User: What is the target?

Reply: It is a LytTR family transcriptional regulator from Pinibacter, possibly just one domain of the protein. The binder is a 112-residue nanobody.

User: Here are the sequences, each numbered sequentially rather than by an antibody scheme.

Target: MKSYFFVRHNSMMHKVNFSEIVFIEGCRNYVKIHTQVNMFMSLANMKDLEDVLPGDQFIRIHKSFIVNVDKINLLSKNEVCINKQQCFPVGETFRDKVDSFISSNLI

Starting nanobody: EVQLVESGGGLVQAGGSLRLSCVASGIDVDLSALAWYRQPPGNERDWVATIVQEDLDYADSVKGRFTVSRDNAKNTLYLQMNSLEPEDTATYYCWDIVLKIWGQGTLVTVSS

In silico complex, binder last:
Amino acid sequence: MKSYFFVRHNSMMHKVNFSEIVFIEGCRNYVKIHTQVNMFMSLANMKDLEDVLPGDQFIRIHKSFIVNVDKINLLSKNEVCINKQQCFPVGETFRDKVDSFISSNLI
Amino acid sequence: EVQLVESGGGLVQAGGSLRLSCVASGIDVDLSALAWYRQPPGNERDWVATIVQEDLDYADSVKGRFTVSRDNAKNTLYLQMNSLEPEDTATYYCWDIVLKIWGQGTLVTVSS
Repeated sequence: MKSYFFVRHNSMMHKVNFSEIVFIEGCRNYVKIHTQVNMFMSLANMKDLEDVLPGDQFIRIHKSFIVNVDKINLLSKNEVCINKQQCFPVGETFRDKVDSFISSNLI
Repeated sequence: EVQLVESGGGLVQAGGSLRLSCVASGIDVDLSALAWYRQPPGNERDWVATIVQEDLDYADSVKGRFTVSRDNAKNTLYLQMNSLEPEDTATYYCWDIVLKIWGQGTLVTVSS
């Protein structure tokens, strides 16, 4: 249903379409939203973003990483890879969720 | 230009310890998502450990034996390896997850 949100950046509100997001990186009291060409910082936490983002388009794999499932090329129980060289660790407490995701999408 | 330079590899007897260093330039290790990987001879690269802010994650095979830390003043990431086994023999690499930058690697050989 919803396909975007706005992020405050340099005193302006920037529209970020969910399809543009590659991954989200958690930092202490803010997040970095990475798109193909830009990075936006927001005063949000990973839990709130996980709740706002469509659960069928994004998966949280680590305390500090949410990944767009449409951008995933390779998966294992230890890593989620967006391309051949960019792989993100699966946090211990996220193993079951990632395993379930793999099982639900394996042919 | 961002560079990661590993050092500290060498030959060590089983049961021994070694500390690897990864000196960074062009990034701040304190603010970066960094990982250690290793490539055993004749095998694919394996994930070893990741540090993102205060979050540390270790591969099951190294938990309790390996420790990752940072020295922000030296802009250096460390891998302390204890209770080394021959199966730990590999080239160890430092990796910046977000920027997709590898170090050159440092060889660790564990003899029995």

What is the site like?

Reply: It consists mostly of strands and loops. The target offers nonpolar F23, F65, F88 and P89 among polar residues such as H62, K63, Q85 and Q86, and the nanobody meets it with CDR2, CDR3 and some framework. Nothing here has been made or tested, so all structures and outcomes are computed. Each round is compared with the incumbent, the best design so far.

User: The first round changes the binder's CDR2, where T50 rests on target P89 and V52 on target F65. What would you expect from T50W with V52G?

Reply: Expect much weaker binding, as the predictions have it. No reliable pose emerges. Tryptophan may crowd P89, while glycine removes the side chain that covered F65, but the pairing hides which matters more.

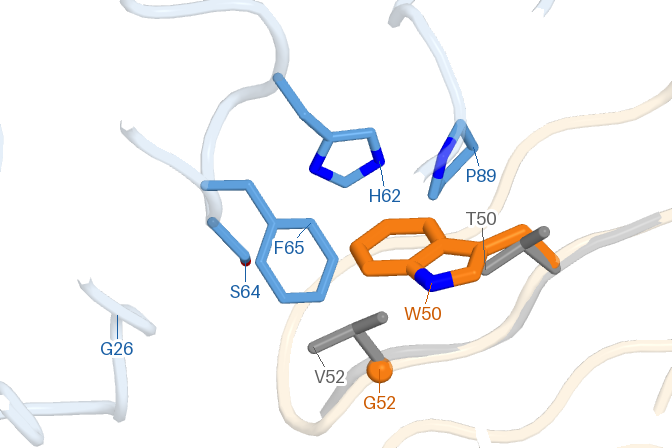
T50W and V52G laid onto the earlier pose near target F65 and P89, with old side chains gray, new ones orange and target residues blue. Dashes in these pictures mark polar contacts in a single prediction; the discussion ignores those that don't recur across predictions.

User: In CDR3, binder I97 lies against target F88 and V98 against target F23, and both make backbone hydrogen bonds to target Q86. What does I97L with V98L do to binding?

Reply: It sharply weakens predicted binding, leaving the placement uncertain. Isoleucine and valine branch at the beta carbon and favor an extended backbone. Leucine branches farther out, so one or both changes may spoil the fit along Q86.

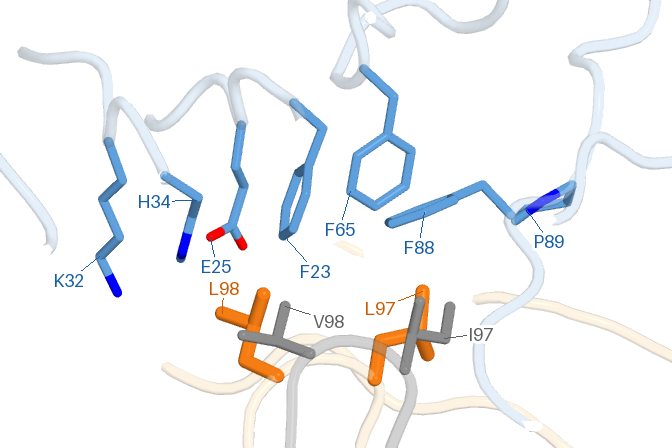
I97L and V98L with target F23, F65, F88 and P89.

User: Binder D55, in CDR2, presses against target K63 and forms a salt bridge with it. Would D55N make the binder better?

Reply: Probably not; here it is predicted to be far worse, with no trustworthy pose. Asparagine keeps the size but drops the charge. This particular design may lean on the salt bridge, though that need not be a general rule for the position.

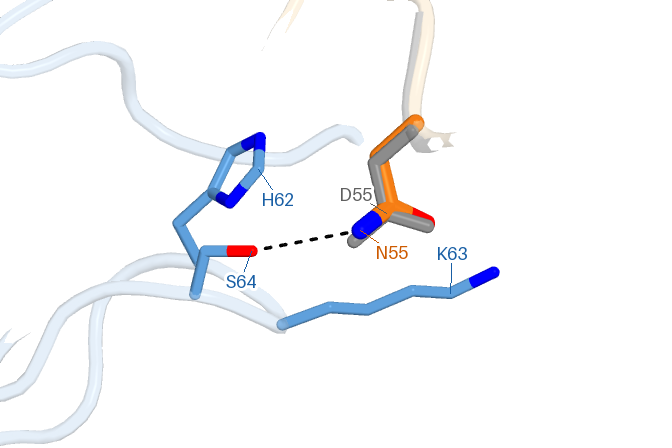
D55N beside target H62, K63 and S64.

User: Binder L31, in CDR1, only grazes target K32. Claim: the L31I variant is a better binder than the incumbent. Agree or disagree?

Reply: Disagree; it is computed to be about equal. I31 makes no lasting contact, and there was probably little to lose. The starting design remains the incumbent.

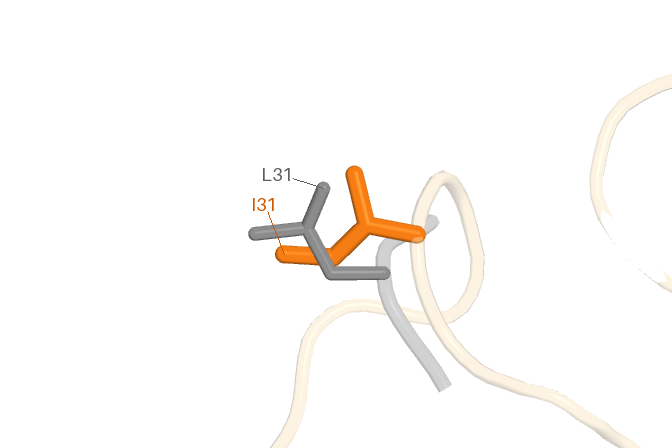
L31I, with no target residue near enough to be drawn.

User: Next to D55 and its bridge to target K63, the binder's CDR2 has D57, which hydrogen-bonds to target H62. Is this binder improved by D55N with D57E?

Reply: It appears not; predicted binding worsens greatly, and the model cannot settle on a pose. Glutamate's extra carbon could misalign the bond to H62, but D55N already does comparable harm alone, so we learn little about D57E.

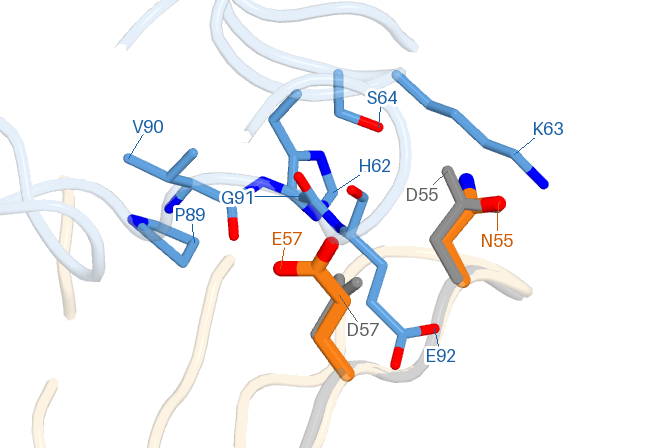
D55N and D57E laid onto the earlier pose near target H62, K63 and P89.

User: Binder E54, also in CDR2, just brushes target R28. What would you expect from E54S?

Reply: Expect roughly unchanged binding in the model. S54 makes only glancing contact with target K63. Trading an acid for a small hydroxyl group makes little difference, which suggests this design hardly uses the charge.

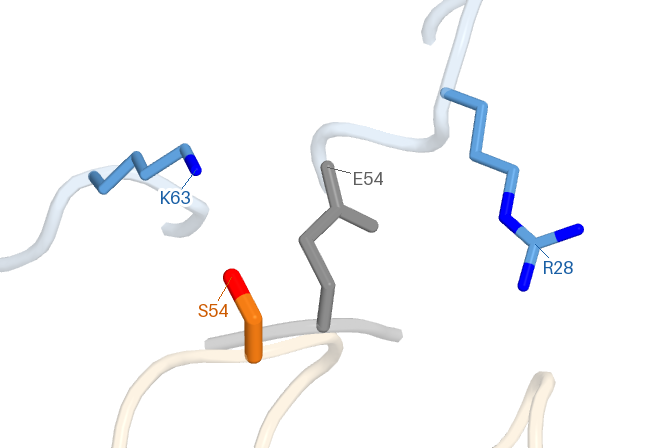
E54S with target R28 and K63.

User: Return to binder T50, on target P89, and D55, paired with target K63. What does T50Y with D55R do to binding?

Reply: It weakens predicted binding severely, and no convincing complex forms. Arginine could be repelled by K63, and tyrosine may be too bulky beside P89. Both aromatics tried at position 50 come with a second change, so neither can be blamed alone.

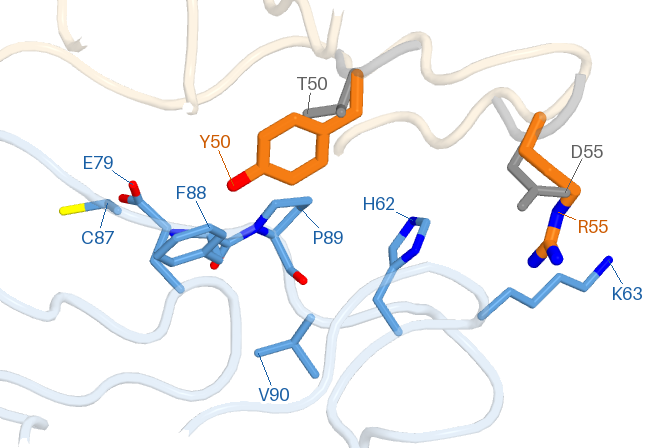
T50Y and D55R laid onto the earlier pose near target H62, K63 and P89.

User: Binder K100, in CDR3, leans on target Q86. Would K100I make the binder better?

Reply: Probably, yes; it is predicted to bind better and becomes the incumbent. I100 still lies against Q86, and binder Q53 gains a hydrogen bond to target S64. Lysine may have been useful mainly for its carbon stem, and isoleucine supplies such a surface without a charge.

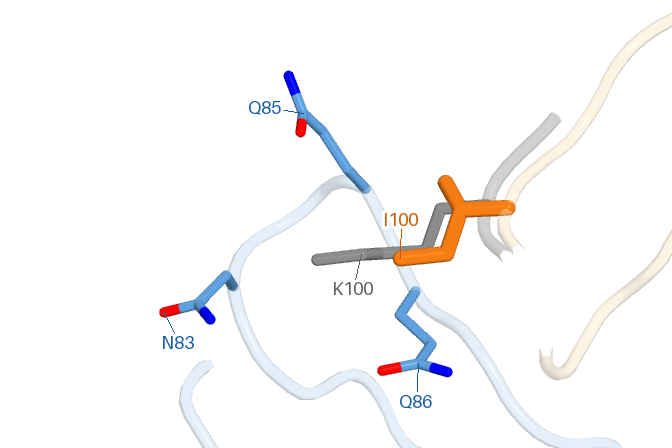
K100I with target N83, Q85 and Q86.

User: Binder S32, in CDR1, has no persistent contact with the target. Claim: the S32A variant is a better binder than the incumbent. Agree or disagree?

Reply: Disagree; the prediction is about equal. Alanine makes no stable contact either, so the lost hydroxyl seems to matter little here. The incumbent still carries only K100I.

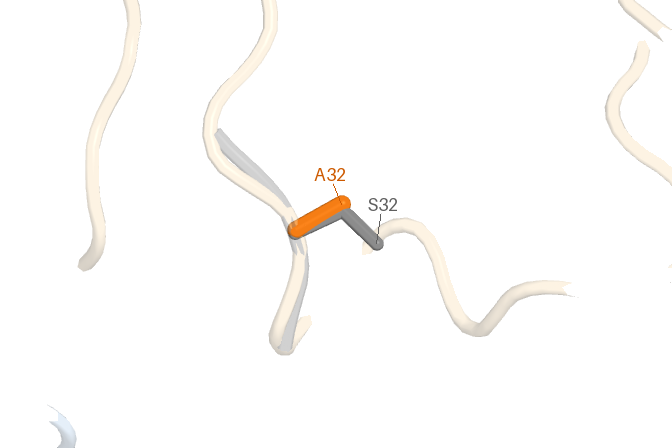
S32A, with no target residue within drawing range.

User: Binder I100 now sits against target Q86. Is this binder improved by I100E?

Reply: It appears not; computed binding worsens greatly, with no dependable pose. Glutamate puts a charge on a shorter stem than lysine's, perhaps forcing a water-loving group into the space where nonpolar carbon fits.

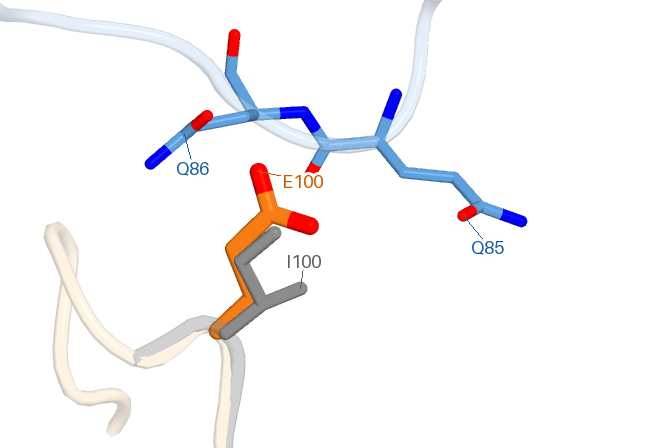
I100E laid onto the earlier pose beside target Q85 and Q86.

User: Binder I97 touches target F88 and bonds through its backbone to target Q86. What would you expect from I97F?

Reply: Expect far weaker binding, going by the prediction. The nanobody's placement becomes doubtful. An aromatic pair with F88 sounds attractive, but the ring may be too large, and like leucine it lacks a beta branch.

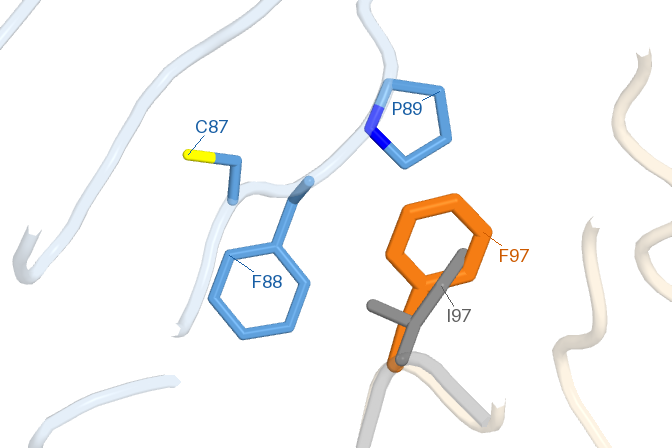
I97F beside target C87, F88 and P89.

User: Take binder I100 again, resting on target Q86. What does I100Q do to binding?

Reply: It greatly weakens modelled binding, and no clear pose is found. Glutamine is neutral, so negative charge alone is unlikely to explain the glutamate result. Both offer less nonpolar surface than isoleucine or lysine's stem.

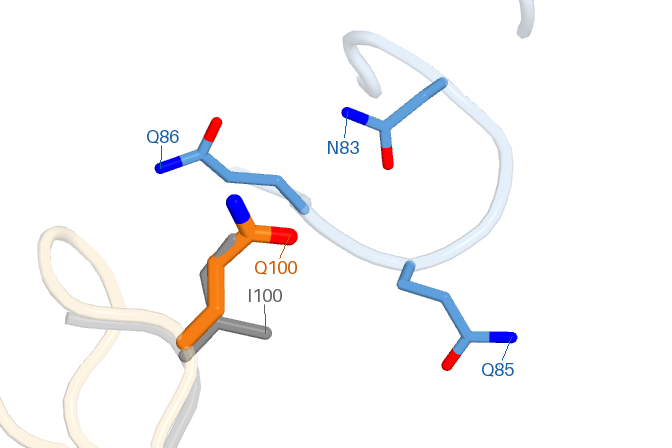
I100Q with target N83, Q85 and Q86.

User: In the incumbent, binder D55 lies against target H62 and K63 without its earlier salt bridge, and I100 meets target Q86. Would D55L with I100L make the binder better?

Reply: Probably not; it looks far worse in the prediction, which yields no secure pose. Leucine may suit the polar surroundings of position 55 poorly, or lack the shape needed at 100. The two effects cannot be separated.

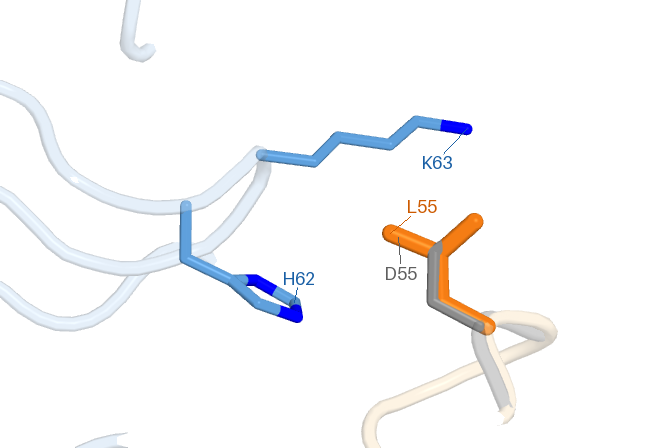
D55L laid onto the earlier pose beside target H62 and K63.

User: Binder I97 and V98 cover target F88 and F23 respectively, with backbone bonds to target Q86. Claim: the variant with I97V and V98I is a better binder than the incumbent. Agree or disagree?

Reply: Disagree; predicted binding is about equal, so the incumbent stays. V97 still meets F88, I98 reaches target E25 and F65 as well as F23, and both backbone bonds survive. Binder D60 also gains a salt bridge to target R95. Keeping both beta branches plausibly preserves the fit, but extra contacts do not guarantee a gain.

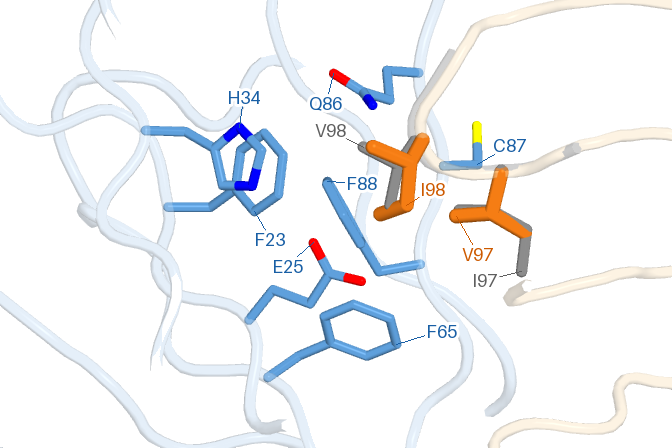
I97V and V98I with target F23, E25, F65, Q86 and F88.

User: Binder S32 has no regular partner on the target, while D55 rests against target H62 and K63. Is this binder improved by S32A with D55N?

Reply: It appears so; the predicted gain is large, and this becomes the incumbent, keeping K100I. A32 still has no steady contact, and N55 keeps both neighbors. Elsewhere, binder R45 and W95 gain hydrogen bonds to the backbone of target K84 and Q85 respectively, and binder D57 now touches target P89.

The local contacts don't explain the gain. S32A alone made little difference, and D55N was harmful in the starting design. With I100 present, D55 already lacked its salt bridge, so its charge may have become dispensable. But D55N is never tried alone in that background, so the credit belongs to the combination.

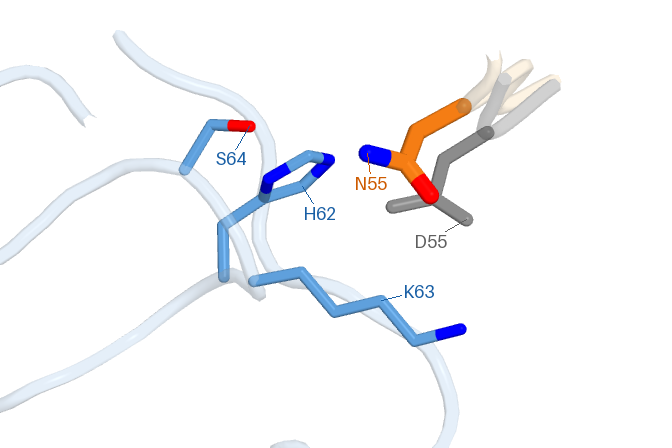
D55N with target H62, K63 and S64.

User: Binder Q53, in CDR2, hydrogen-bonds to target S64 and the backbone of G26 and R28, and lies against C27. What would you expect from Q53R?

Reply: Expect much weaker binding, according to the model. R53 holds no steady contact, and the nanobody shifts position. Glutamine's amide can both donate and accept hydrogen bonds, whereas arginine's longer, charged side chain only donates and probably cannot fill the same role.

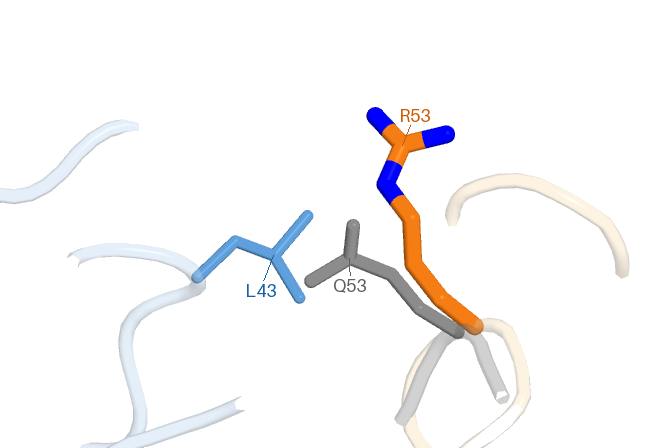
Q53R near target L43, with the old binder laid onto the new pose.

User: Which design is best overall?

Reply: The one carrying S32A, D55N and K100I. It is predicted to bind far better than the start, with a confidently modelled interface.

Final nanobody: EVQLVESGGGLVQAGGSLRLSCVASGIDVDLAALAWYRQPPGNERDWVATIVQENLDYADSVKGRFTVSRDNAKNTLYLQMNSLEPEDTATYYCWDIVLIIWGQGTLVTVSS

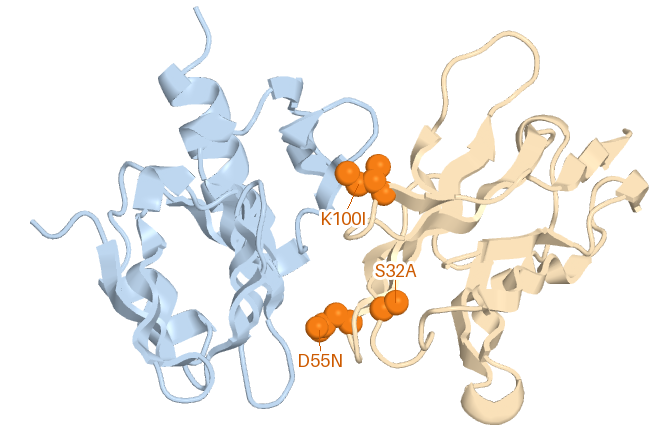
The final complex, with the target pale blue, the binder pale orange and side chains that differ from the start as orange spheres.

User: What does this target want from a binder?

Reply: The predictions favor beta-branched, nonpolar residues at binder positions 97 and 98, covering target F23, F65 and F88 while their backbone bonds to Q86. At 100 they favor isoleucine against target Q85 and Q86.

In CDR2, they favor glutamine at 53 for its hydrogen-bond network and a small polar residue at 55, beside target H62 and K63: aspartate in the starting design, asparagine alongside A32 and I100. The best design retains binder T50 on target P89, V52 on F65 and D57 on H62, though none is varied alone. Binder Y37, R45, W47, W95 and W102 add untested support around target N78, E79, K84 and Q85. Binder positions 31, 32 and 54 tolerate the single changes tried.

The predictions argue against phenylalanine at 97, leucines at 97 and 98 together, glutamate or glutamine at 100, and arginine at 53. Less certainly, they discourage aromatics at 50, glycine at 52, and arginine or leucine at 55. They also favor retrying a rejected change once the rest of the binder has changed.